# Minibinder designs against a Conexibacter endonuclease domain-containing protein

The target is an endonuclease domain-containing protein from Conexibacter, possibly a single domain of it.

Target sequence: MVRHHELPRPQTNAIVHGREVDAWWPSARLAVELDGWQDHGTRRAFQRDREKANSLAERGVTLLRFTHHDTVDRPAAVAGQISRMLERAASS

Starting binder: DRRLRRLERFYKVAKEVLIILLMLLAEIESGHRSGSSDRVRRLLVAHTIAARALHGISELLARLLRRRRRRRRRRRRRRRRRRRR

The predicted pose of the binder on its target:
Amino acid sequence: MVRHHELPRPQTNAIVHGREVDAWWPSARLAVELDGWQDHGTRRAFQRDREKANSLAERGVTLLRFTHHDTVDRPAAVAGQISRMLERAASS
Amino acid sequence: DRRLRRLERFYKVAKEVLIILLMLLAEIESGHRSGSSDRVRRLLVAHTIAARALHGISELLARLLRRRRRRRRRRRRRRRRRRRR
């Protein structure tokens, strides 16, 4: 039996174009961040997050950001989204 | 501070564990039906525990950083008052 859906392993704690991300799949140009303990309520933090996402997007990197709510309350949905992105990249 | 650095290290490890568990879930979701319902349930329980632990570490780190900022602001205010006199 041949596996059709074997997913590539990510690089954890990777540096992508000068930006740290929690997981990086080079073959899919996909980066994932699990939002953590940082104070995201400040104007400066909000601007930093936007600049990071825009910089990576300019370089063809897709950045997905998941909150602790996403990972605690709907882990299968998070995993499914990652899986679909990886499968889409493999079929291109 | 050694305590803060240790907690930051644990936080990064917890993220790595969570990513591994998410990838195991993703492999089940994408095409494997060989996982028993008991195995899937245990994986979801392990994931929930890891995710809650990550959140708890995150809250503790945020608390420690806020306390350090308050202490530094109090010291600066006392220095300003003494200099102005």

The structures and binding effects described here, however plausible, are computed rather than measured.

## 1. K15E and E16D

The predicted effect of K15E and E16D on binding, judged against the starting design, is a large reduction. In the binder's first helix, K15 forms a salt bridge with target D22, and E16 hydrogen-bonds to target T12 and N13. The variant has no reliable pose. Placing an acid opposite D22 is a likely cause, though the shorter D16 may also contribute.

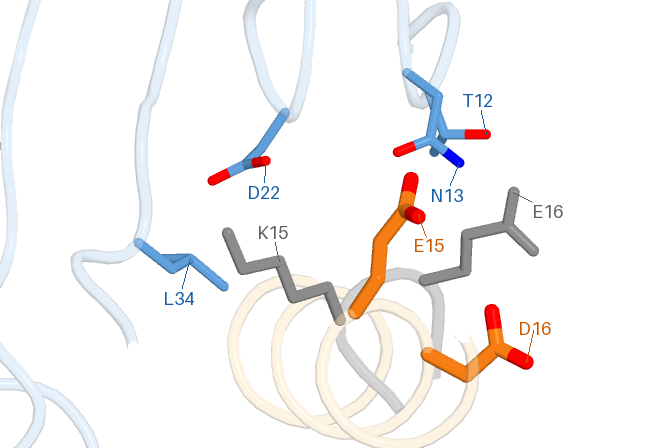
K15E and E16D on the earlier pose, with old side chains gray, new ones orange, and target T12, N13, D22 and L34 blue. The close-ups each come from a single predicted structure, whose polar contacts are dashed; some don't hold up in repeat predictions, and the text doesn't count them.

## 2. L65A

Relative to the starting design, L65A gives an equivalent predicted binder. L65, in the second helix, rests against target W37, and alanine gives up that contact, which appears dispensable.

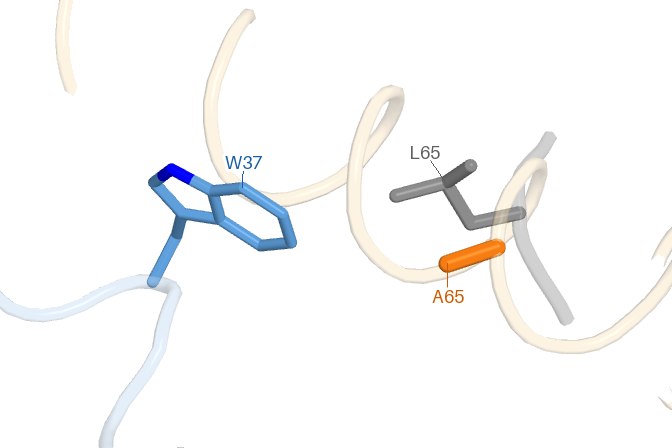
L65A beside target W37.

## 3. L25F

The L25F variant's predicted affinity seems about the same as the starting design's. In the first helix, leucine meets target P75 and A79, while phenylalanine keeps only P75. The larger ring offers no evident advantage.

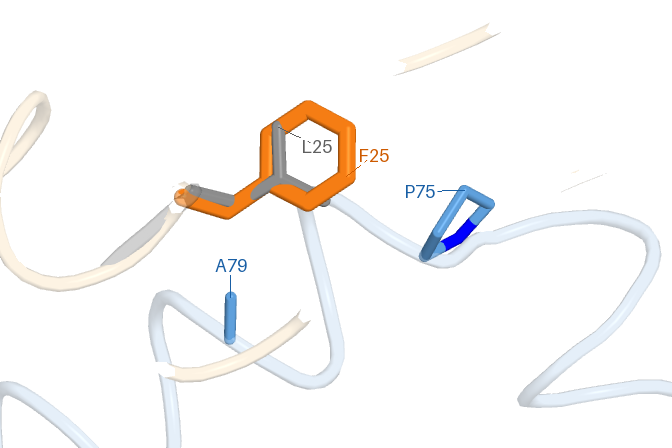
L25F with target P75 and A79.

## 4. E29Q

With E29Q in place, the target is predicted to be engaged better than by the starting design. E29, late in the first helix, only grazes target A76. Glutamine sits against it and hydrogen-bonds to its backbone, plausibly because an amide can donate a hydrogen bond where a carboxylate cannot. This becomes the working design.

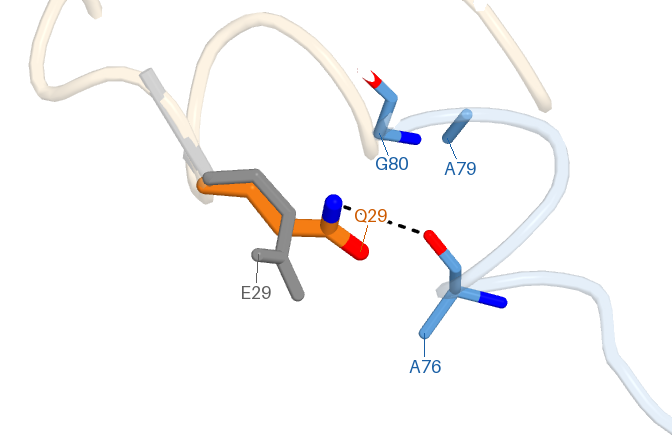
E29Q with target A76, A79 and G80.

## 5. K12H, E27L and E59A

K12H, E27L and E59A together are predicted to bind worse than the working design. In the first helix, H12 loses the lysine's salt bridge to target E20, while L27 touches target L7 as glutamate did. Position 59 stays off the interface. The lost charge pair is the clearest suspect, but no swap is isolated.

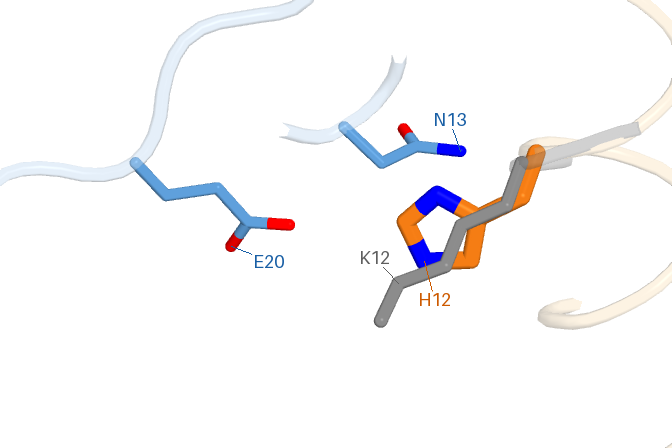
K12H with target N13 and E20.

## 6. E27N, S30R and A51M

The computed effect of E27N, S30R and A51M, against the working design, is a reduction in binding. N27 gains a hydrogen bond to the backbone of target L7. R30 reaches beyond serine to bond with the target's H5 backbone and pair with its E87. In the second helix, M51 adds target H68 to alanine's contacts with T71 and V72. The binder's H32, however, loses its hold on target H5 and L7, so the gains come with losses.

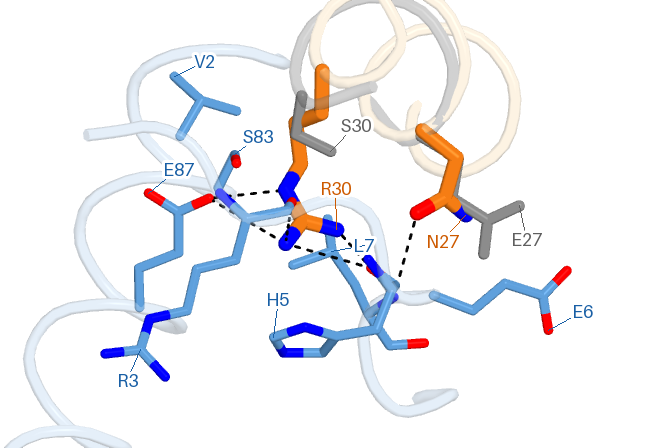
S30R and E27N near target H5, E6, L7 and E87.

## 7. A51M

Relative to the working design, A51M alone makes a poorer predicted binder. Methionine again reaches target H68, while the binder's H55 loses its contact there and L18 leaves target T71. The longer side chain may crowd its neighbours, and it could account for the decline in design 6.

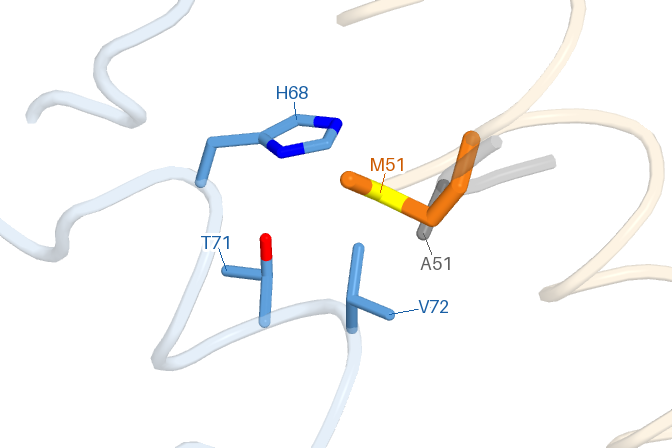
A51M with target H68, T71 and V72.

## 8. L65I

The L65I variant's modelled affinity appears to match the working design's. By this stage leucine makes no lasting contact with the target, and neither does isoleucine, consistent with the tolerance seen for alanine.

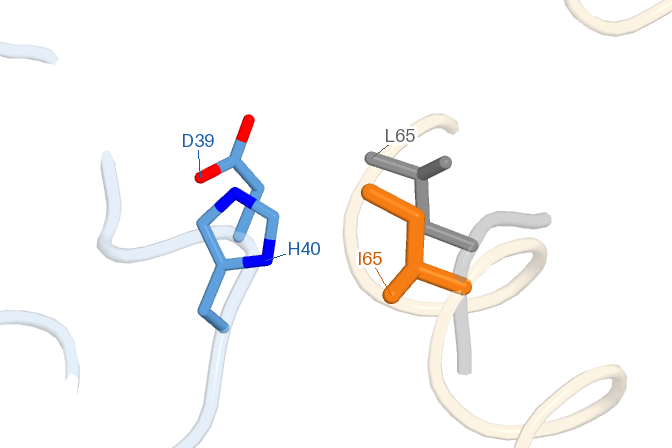
L65I near target D39 and H40.

## 9. R52K and R69M

With R52K and R69M, the target is predicted to be engaged as well as by the working design. Both lie in the second helix. Arginine and lysine at 52 only brush target V72, and position 69 stays clear of the target, so little changes.

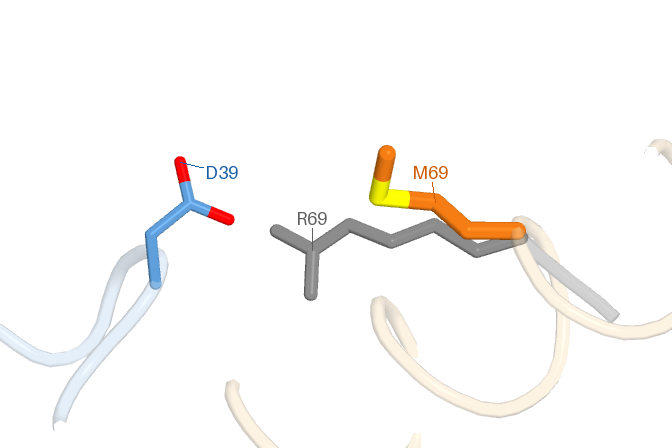
R69M near target D39.

## 10. E27N, L54A and S58K

For E27N, L54A and S58K, the predicted call is better binding than the working design. N27 again bonds to the backbone of target L7, where its amide offers a donor that glutamate lacks. In the second helix, A54 drops a faint contact with target D35, and K58 extends loosely toward target D35 and D39, whose charges may suit it. Credit cannot be divided, and all three swaps are carried forward.

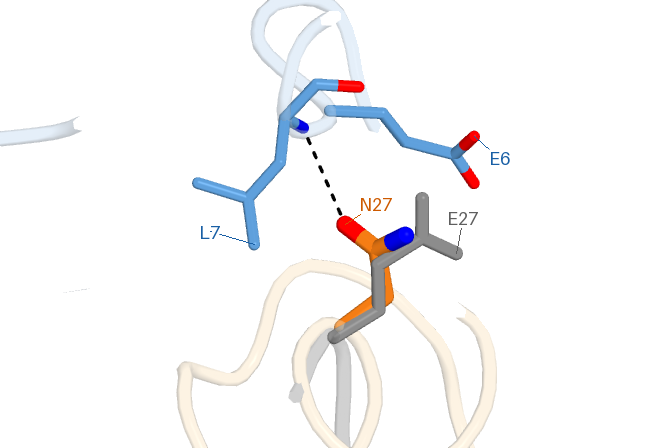
E27N with target E6 and L7.

## 11. L22R, H55F and R69Q

The predicted effect of L22R, H55F and R69Q on the working design is a large loss of binding. No dependable pose emerges. L22, midway along the first helix, normally nestles against target P75 and V78, and burying a charge there is the likeliest problem. F55 also replaces a histidine touching target H68 and may share the blame, while position 69 had no contact to lose.

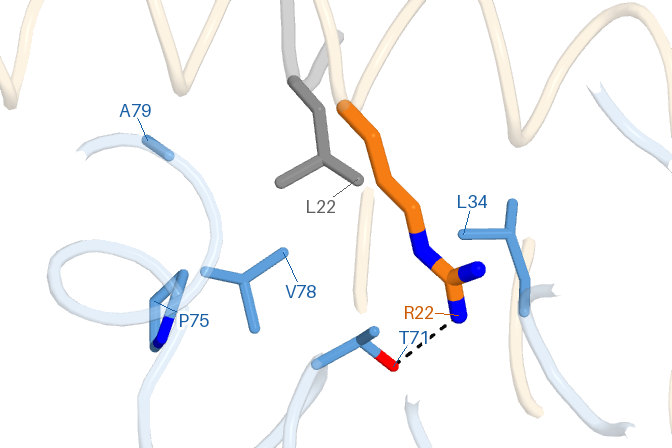
L22R with target L34, T71, P75, V78 and A79.

## 12. L18V and H47I

Relative to the working design, L18V and H47I make a better predicted binder. V18, in the first helix, keeps leucine's contact with target L34. I47, in the second, gives up histidine's hydrogen bond to the target's T71 backbone but stays against its P75. Compact nonpolar side chains may fit this surface better, though the contacts alone do not explain the gain. Both swaps join the working design.

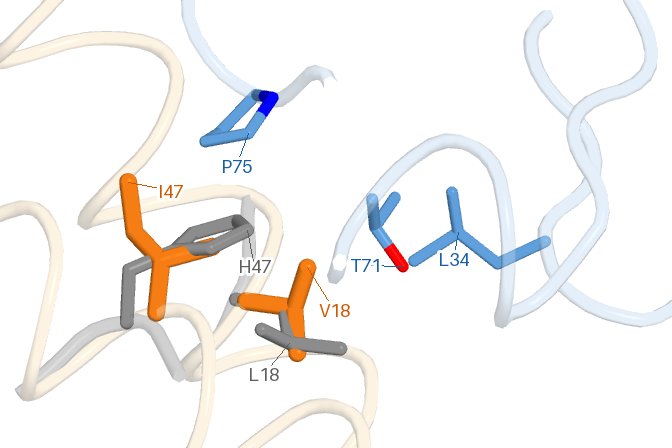
H47I and L18V with target L34, T71 and P75.

## 13. H32V, R33G and A51M

The variant with H32V, R33G and A51M seems to have the same predicted affinity as the working design. In the binder's loop, V32 stays near target H5 but loses the backbone hydrogen bond, and G33 gives up a salt bridge to target E6. M51 now spreads onto target L34 and D35 as well as H68, T71 and V72, perhaps offsetting those losses.

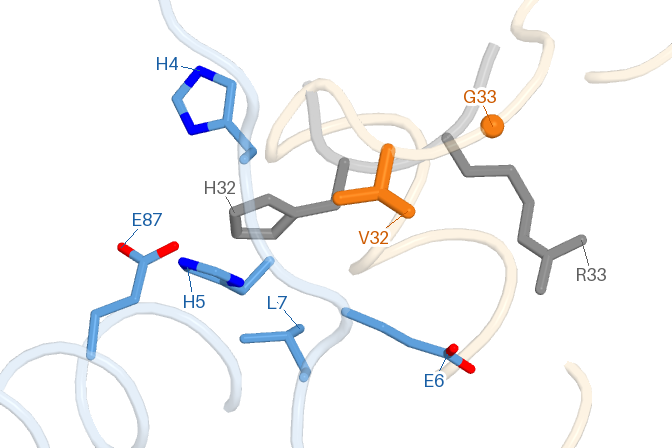
H32V and R33G with target H4, H5, E6, L7 and E87.

## 14. S30R and A62M

With S30R and A62M, predicted engagement of the target is as good as the working design's. R30 again bonds to target H5 and E87, and M62, in the second helix, reaches target H40 where alanine touched nothing. The binder's Q29 and H32 lose their backbone hydrogen bonds, however, suggesting an even trade.

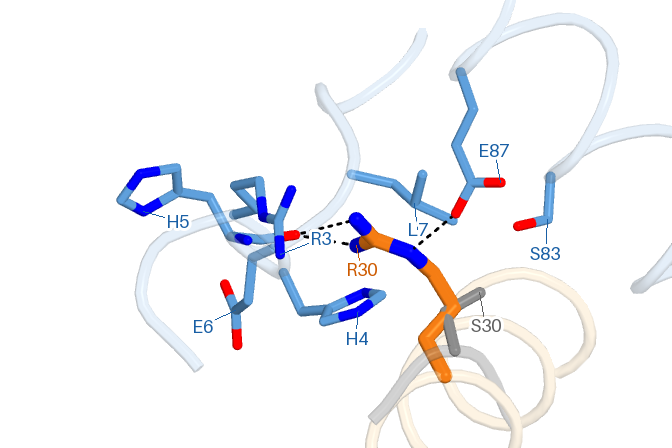
S30R near target H4, H5, L7 and E87.

## 15. H32V and A51M

For H32V and A51M, the computed call is worse binding than the working design. The pose shifts: V32 leaves the target, R33 loses target E6, and M51 only skims target T71 and P75. Design 13 differs solely by R33G, so these swaps appear to depend on context, possibly on the loop flexibility that glycine allows.

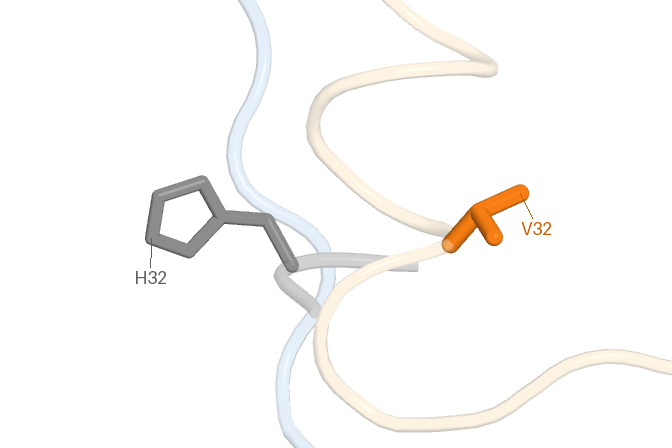
H32V, with the old binder laid onto the new pose and no target residue close enough to draw.

## 16. K12Q, K15R and A26M

The modelled effect of K12Q, K15R and A26M, judged against the working design, is weaker binding. Q12 loses the salt bridge to target E20, while R15 keeps the one to D22 but leaves L34. M26 extends past target A79 to L7, I82 and S83, yet the binder's L22 and L25 come off target P75. Either the missing charge or added bulk in the first helix could be responsible.

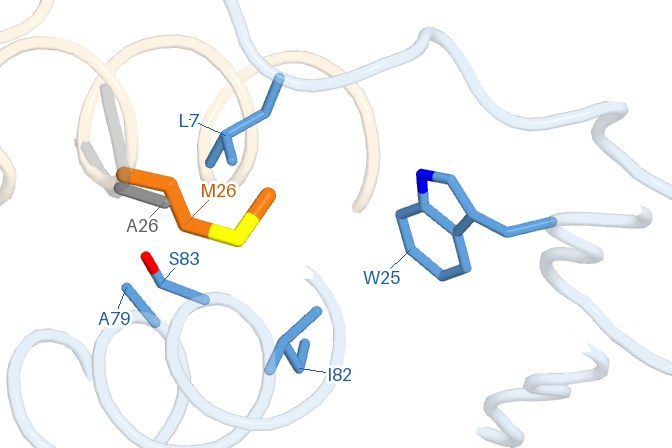
A26M with target L7, W25, A79, I82 and S83.

## 17. R33G and E59R

Relative to the working design, R33G and E59R give an equivalent predicted binder. G33 loses the salt bridge to target E6, the binder's S30 gains a hydrogen bond to target E87, and position 59 remains uninvolved. The loop's salt bridge looks expendable.

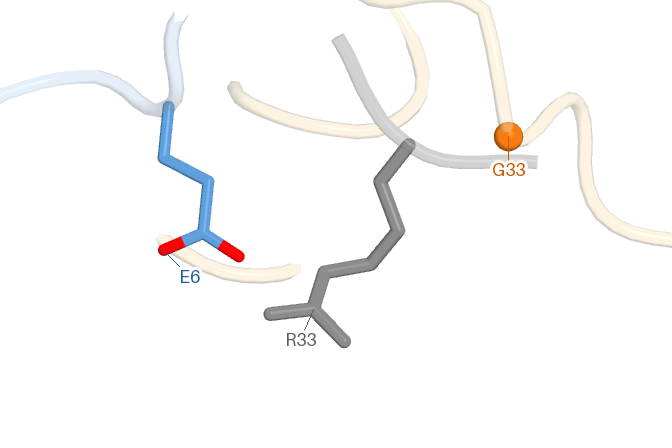
R33G beside target E6.

## The overall design

Design 12 is the best overall, carrying L18V, E27N, E29Q, H47I, L54A and S58K. It is predicted to bind far better than the starting design, with a confidently modelled interface.

Final binder: DRRLRRLERFYKVAKEVVIILLMLLANIQSGHRSGSSDRVRRLLVAITIAARAAHGIKELLARLLRRRRRRRRRRRRRRRRRRRR

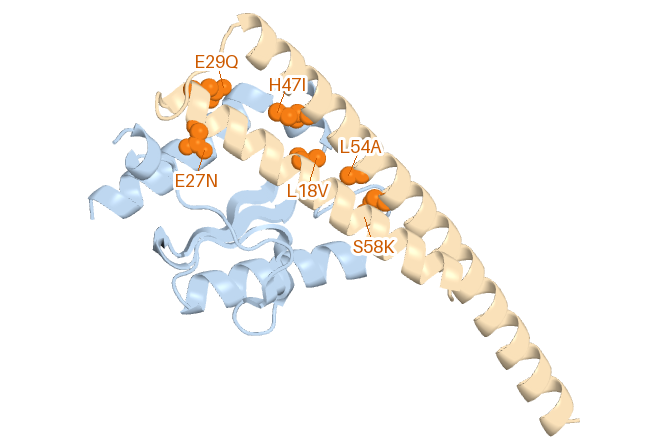
The final complex, with the target pale blue, the binder pale orange and side chains that differ from the start as orange spheres.

## What the target wants

The predictions favor a binder whose first helix carries most of the interface. Its nonpolar face places V18 and I19 against target L34, L22 and L25 against target P75, M23 against target L7, P10 and W25, and A26 against target A79. From the second helix, L44 and I47 also cover target P75.

Polar contacts flank this core. At one end, the models favor binder K12 and K15 opposite target E20 and D22, with E16 bonding to target T12. At the other, they favor amides at binder positions 29 and 27, bonding to the backbones of target A76 and L7. Only Q29 is supported by a single-swap design.

The predictions argue against an acid at binder position 15, a charge at 22, loss of the positive charge at 12 and bulk at 26, although each was tried only alongside other swaps. Methionine at 51 is unfavorable alone and never part of an improvement. Positions 33, 59, 65 and 69 appear to matter little, and extra contacts seem to offer no benefit when they displace existing ones.